# Mutating a minibinder against a DUF3574 domain-containing protein

Target, a DUF3574 domain-containing protein: MKKLLTLLVLFLGLGMANAQNEKFNTFYIYNFINTSDAKTAVFTPIVTIQVENADNSEVRHEIHNQFTAYLKDYVKKKMGIDGVATFGRGEVWLRSVELDREEELAYTAKYQKDKKILFTGSDFDFKFVNPKK

Starting binder: PNPRLVERFQRLYRKLQEIYGYKPEGDGPSPSFMRLRRELEQIYFDYAAGRIDDAEFRRRLEEFAERLRQ

This is the structural model for those sequences.
């Protein structure tokens, strides 16, 4: 009974409010790349990206694609690592990305103790190129 | 690696973020999202390392997609 009433209030809130999303001009992203033997991971810092409509799904998708491609190229050319990376971890809220990265590092250290953790160097300089111009 | 299957993985990854990746201001990812994302990523890492073949990768991606529909 109370759960059904709660769901109705939530649906009315979602269905009747055109929730104006906060305007987002900044996207925060990190990733890591694993060696194929899973014995090494290379973590990026959190990169801050200035871009209009940072909450837009196509903008996010393009950022993730470029960032992951840059990371794969960086570790291959600068570190001699052929690695596997996934889509990456990014959001419009810095604190959310900070907590994500902190938790991933902690998980790796606690449950993947034989995995060596490396970091990209100060020459990691990703620049997002917005395809819409 | 089969590019079509990698693309299916990427679409499923985005879908997972869309459903579970909601991160309100000041909050990190939920434990449920972290766990599900790790499971999906492990399927991809196993495929990329050659531990599972195309057919098994496709099967595991389909299995994971069914779980998201629940």
């Amino acid at each position: 009974m109370k759960k059904l009433l709660t769901l109705l209030v939530l649906f009315l809130g979602l269905g009747m409010a055109n929730a104006q999303n906060e305007k987002f001009n900044t996207f925060y992203i990190y990733n890591f790349i694993n060696t194929s033997d899973a014995k090494t991971a290379v973590f990026t810092p959190i990169v801050t990206i200035q871009v209009e409509n940072a909450d837009n799904s196509e903008v996010r998708h393009e950022i993730h694609n470029q960032f992951t491609a840059y990371l794969k190229d960086y570790v291959k050319k600068k570190m001699g690592i052929d690695g596997v990376a996934t889509f990456g971890r990014g959001e419009v809220w810095l604190r959310s990305v900070e907590l994500d990265r902190e938790e991933e590092l902690a998980y790796t250290a606690k449950y993947q103790k034989d995995k060596k953790i490396l970091f990209t160097g100060s020459d990691f300089d990703f620049k997002f190129v917005n395809p819409k111009k | 690696p089969n590019p079509r299957l990698v693309e299916r993985f990427q679409r499923l990854y985005r879908k997972l973020q869309e459903i579970y990746g909601y991160k309100p201001e000041g909050d990190g990812p939920s434990p449920s999202f972290m766990r599900l994302r790790r499971e999906l990523e492990q399927i991809y890492f196993d495929y990329a390392a050659g531990r599972i073949d195309d057919a098994e990768f496709r099967r595991r991606l389909e299995e994971f997609a069914e779980r998201l529909r629940q």

All structures and binding effects here are computed estimates that would need confirming by experiment.

## Design 1: Q17N, K23R, R38E, F45R

Can you say whether the binder mutations Q17N, K23R, R38E and F45R raise binding?

Prediction: They don't; they lower it sharply, leaving no reliable pose. R38E puts an acid where arginine paired with target E104, and F45R puts a charge where a ring lay against target F32, N34, V84 and T86. Either could be costly, but their effects are not separated.

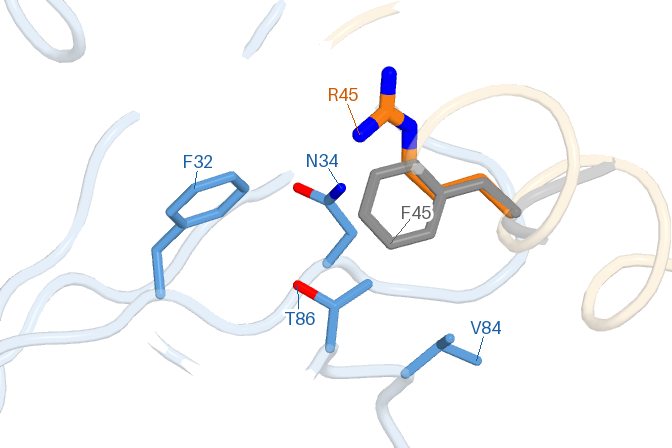
F45R laid onto the earlier pose, with the old side chain gray, the new one orange and target F32, N34, V84 and T86 blue. The close-ups each come from a single predicted structure, whose polar contacts are dashed; only those that persist from model to model count as bonds in the text.

## Design 2: R38P

Does R38P give stronger binding than the working design, still the starting sequence?

Prediction: No, binding weakens greatly, and the binder cannot be placed with confidence. Arginine formed a salt bridge with target E104 and rested against target Y107. Proline cannot make that bridge and may also distort the binder's second helix.

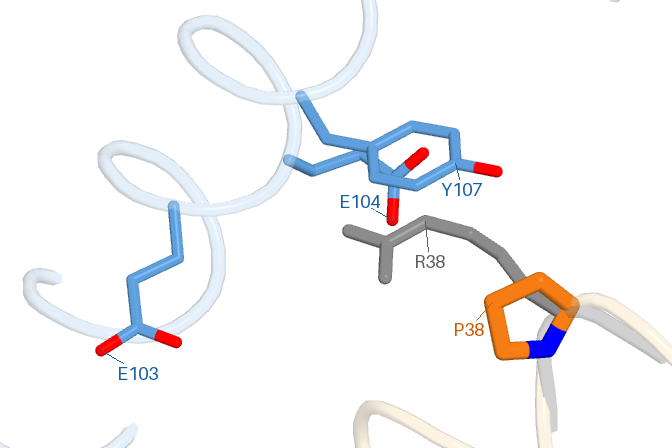
R38P with target E103, E104 and Y107.

## Design 3: G26D, R37Y, R38Y, Y44Q

Do G26D, R37Y, R38Y and Y44Q weaken binding?

Prediction: Yes, severely, and no dependable pose emerges. Neutral tyrosines cannot replace the arginines' salt bridges to target D100 and E104. Removing the ring of binder Y44 from target V84 and T86 may add to the loss.

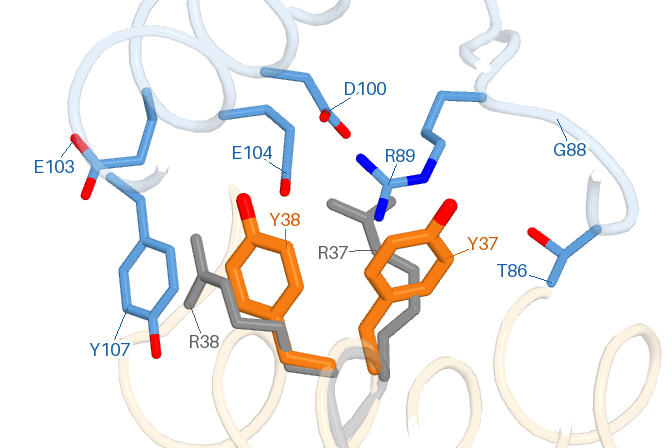
R37Y and R38Y laid onto the earlier pose, with target R89, D100, E104 and Y107.

## Design 4: R37K

Would you expect R37K to raise binding?

Prediction: It doesn't; it lowers it. Arginine paired with target D100, whereas lysine, in a different pose, pairs with target E91 and hydrogen-bonds to the backbone of target G90. Positive charge alone seems insufficient here, so arginine's reach or shape may matter.

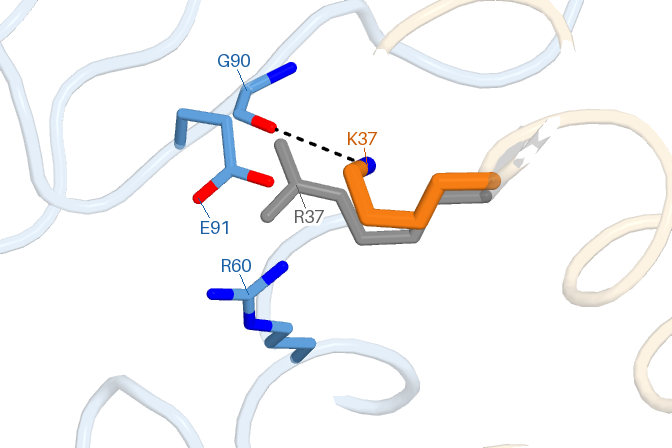
R37K in the new pose, with target R60, G90 and E91.

## Design 5: F9R, R14F, G21S, K23P

Do F9R, R14F, G21S and K23P bring stronger binding than the working design?

Prediction: No, binding is much weaker and the pose changes. Binder position 9 trades contact with target T86 for a hydrogen bond to target S57, while position 14 loses target H61 and F87. No single mutation can be blamed.

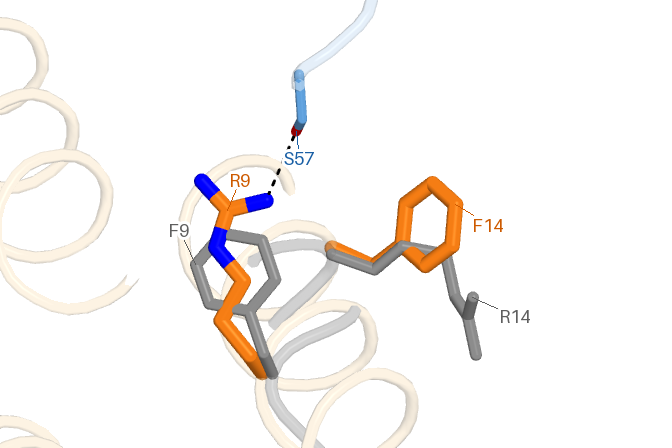
R14F and F9R in the new pose, with target S57.

## Design 6: E41W

Does E41W weaken binding?

Prediction: Yes, it does. Tryptophan lies against target F32, N34, V84 and T86, but gives up glutamate's hydrogen bond to target T86 and salt bridge to target R89. Binder R38 also loses its bridge to target E104. The added packing apparently cannot repay these polar contacts.

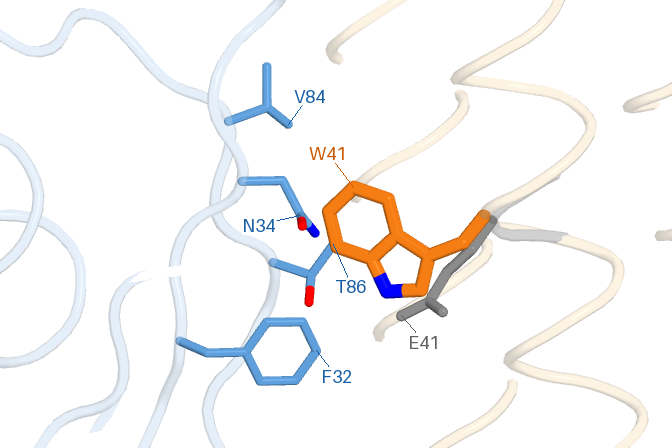
E41W with target F32, N34, V84 and T86.

## Design 7: E25D

Can you tell whether E25D raises binding?

Prediction: It doesn't; binding is about flat. Neither acid at this loop position touches the target steadily, which may explain the tolerance. Binder Y22 gains contact with target W93, without evident benefit.

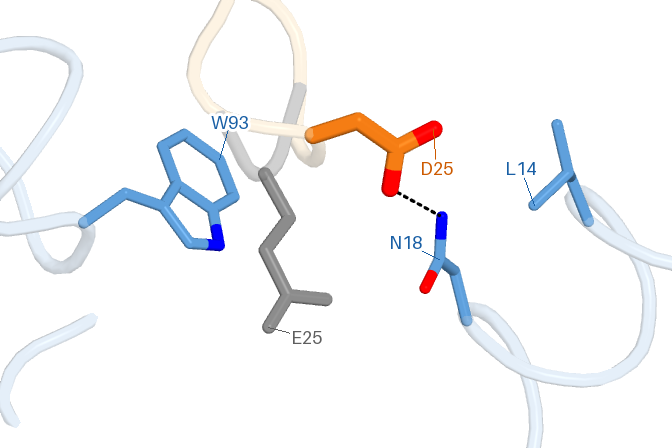
E25D with target L14, N18 and W93.

## Design 8: R38N

Does R38N make for stronger binding than the working design?

Prediction: No, binding weakens. The binder sits differently, with asparagine hydrogen-bonding to target R60 and the backbone of target G88. A short, neutral side chain probably cannot stand in for arginine beside target E104 and Y107.

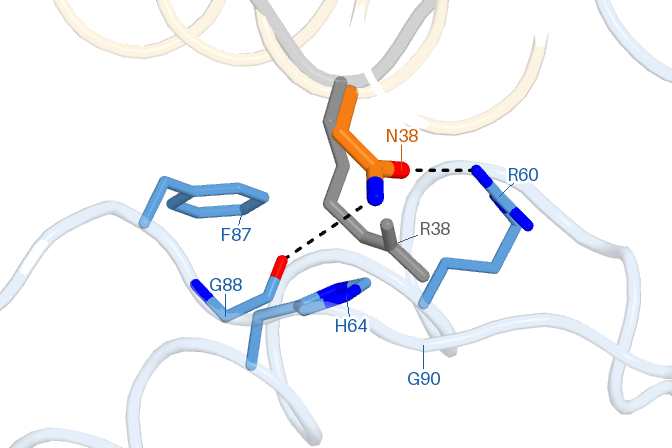
R38N in the new pose, with target R60, H64 and G88.

## Design 9: Q17H, G28W, P29R, A48Y

Do Q17H, G28W, P29R and A48Y weaken binding?

Prediction: Yes, they do. The tryptophan reaches target E91, S96 and D100, and the arginine pairs with target E103, but target T86 loses its contact with binder F9 and its hydrogen bond with binder E41. Replacing glycine and proline may also disturb the loop's preferred shape.

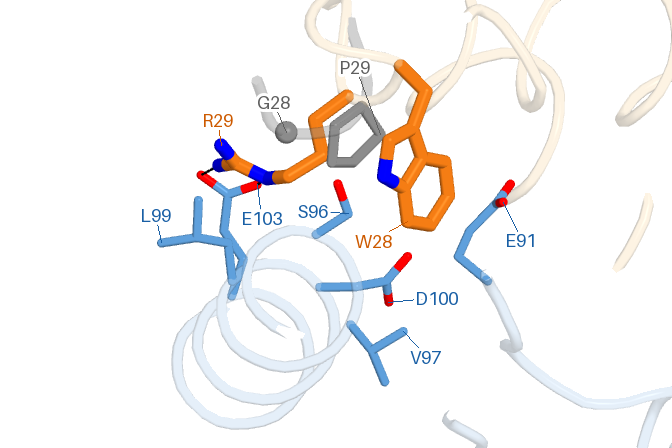
G28W and P29R with target E91, S96, L99, D100 and E103.

## Design 10: R38H

Would you say that R38H raises binding?

Prediction: It doesn't; it lowers it greatly. In an altered pose, histidine meets target H64 instead of E104 and Y107. Every replacement tried here has fared worse, suggesting a need for a long, positively charged side chain.

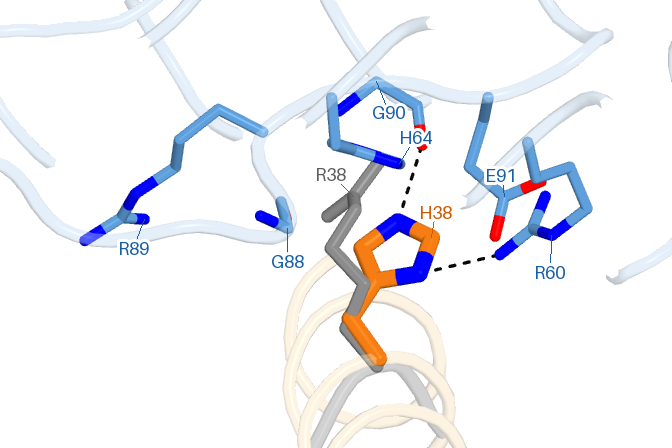
R38H in the new pose, with target R60, H64 and R89.

## Design 11: R14N

Does R14N bring stronger binding than the working design?

Prediction: No; the two roughly match. Asparagine drops arginine's contacts with target H61 and F87. New contacts may compensate, as binder F9 reaches target F87 and binder Q17 hydrogen-bonds to target E91.

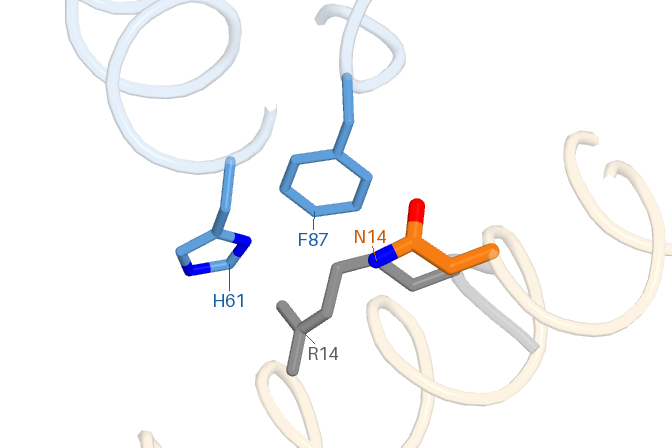
R14N with target H61 and F87.

## Design 12: D27S

Does D27S weaken binding?

Prediction: No, it strengthens it, and this becomes the working design. Both residues make a backbone hydrogen bond to target S96. Elsewhere, binder Q17 gains a hydrogen bond to target E91 and binder Y22 meets target W93, while binder R14 leaves target F87. Removing a negative charge may help the loop settle against this acidic part of the target.

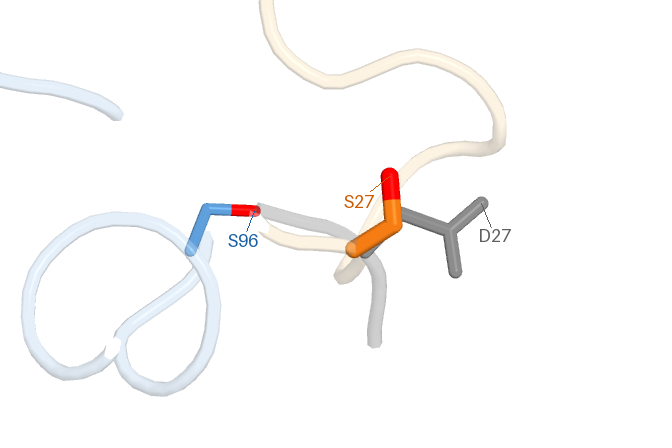
D27S with target S96.

## Design 13: E41D

With D27S in place, can you say whether E41D raises binding?

Prediction: It doesn't; binding stays about level, so E41 remains. Aspartate preserves both the hydrogen bond to target T86 and the salt bridge to target R89. Set beside E41W, this suggests that the acidic group matters more than its exact reach.

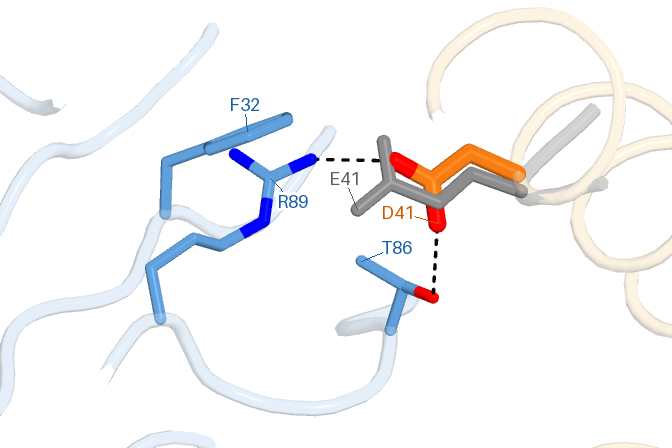
E41D with target F32, T86 and R89.

## Design 14: R14F

Does R14F give stronger binding than the working design?

Prediction: Yes, stronger binding results, and R14F is carried forward. Arginine had no steady partner in the working design, whereas phenylalanine rests against target H61 and H64, whose rings plausibly suit an aromatic neighbor. Design 5 included this mutation with three others and without D27S, so a group's result need not describe each member.

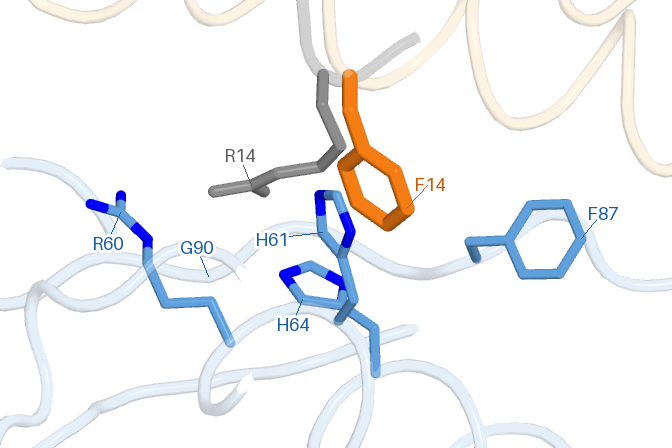
R14F with target H61, H64 and F87.

## Design 15: Y13S, Q17S, Y22P, M34Y

Do Y13S, Q17S, Y22P and M34Y weaken binding?

Prediction: Yes, they do. The short serines lose hydrogen bonds to target E91 and the backbone of target G88 and G90, and proline loses tyrosine's bond to target D100. Binder Y34 adds contact with target D100, but the combined losses appear to outweigh the gains.

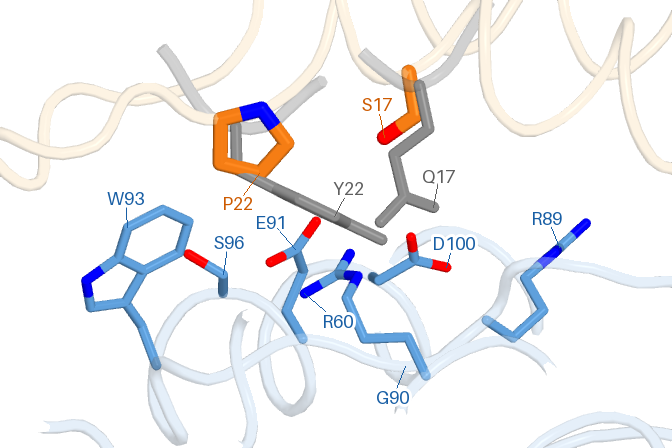
Y22P and Q17S with target G90, E91, W93, S96 and D100.

## Design 16: F9Y, Y22P, P24K, A49V

Would you expect F9Y, Y22P, P24K and A49V to raise binding?

Prediction: They do, and all four join the working design. Valine sits against target S36, which alanine only grazed. Yet binder Y9 touches the target less than F9 did, proline keeps target W93 and S96 but loses E91 and D100, and lysine makes only glancing contact. These contacts do not clearly explain the gain, and no one mutation can take the credit.

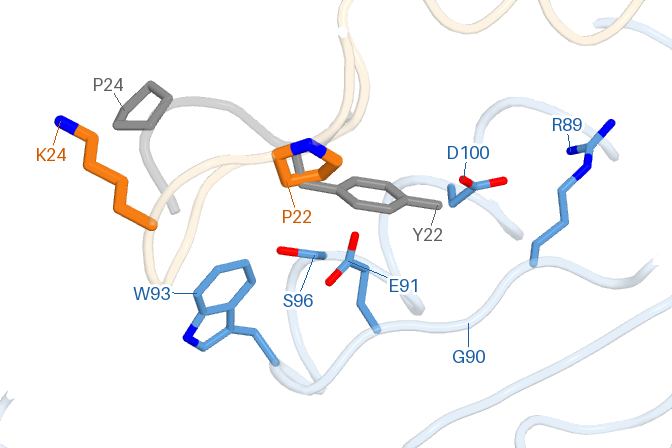
Y22P and P24K with target E91, W93, S96 and D100.

## Design 17: E25D

Does E25D bring stronger binding than this working design?

Prediction: No; binding is about the same, and E25 stays. The position now touches target W93, but either acid makes that contact, so length seems to matter little.

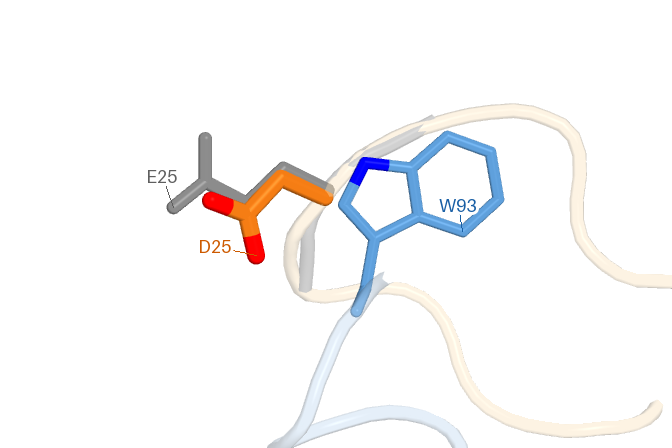
E25D with target W93.

## The resulting binder

Design 16 ranks best overall, with predicted binding far stronger than that of the start. It carries F9Y, R14F, Y22P, P24K, D27S and A49V.

Final binder: PNPRLVERYQRLYFKLQEIYGPKKEGSGPSPSFMRLRRELEQIYFDYAVGRIDDAEFRRRLEEFAERLRQ

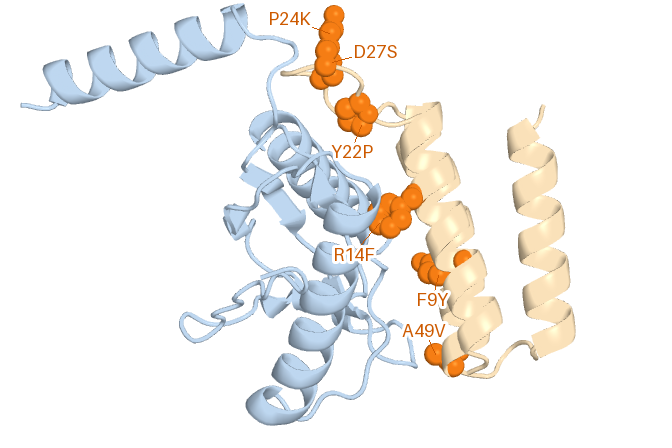
The final complex, with the target pale blue, the binder pale orange and side chains that differ from the start as orange spheres.

## What this target wants from a binder

On the binder's second helix, the predictions favor matched charges: arginines at 37 and 38 for target D100 and E104, and either acid at 41 for target R89. Further along, binder Y44, F45 and A48 give target V84 a largely nonpolar partner, and binder V49 meets target S36, though none of these positions was varied alone.

On the first helix, they favor phenylalanine at 14, against target H61, H64 and F87. Binder Y13 and Q17 hydrogen-bond to the target's backbone at G88 and G90, which probably requires long side chains with polar tips. In the binder's loop, serine is favored over aspartate at 27, proline at 22 fits beside target W93 in the best design, and either acid serves at 25.

The predictions argue against replacing binder R38, using lysine at 37 or putting tryptophan at 41. In these models, new contacts do not make up for losing the salt bridges at those three positions.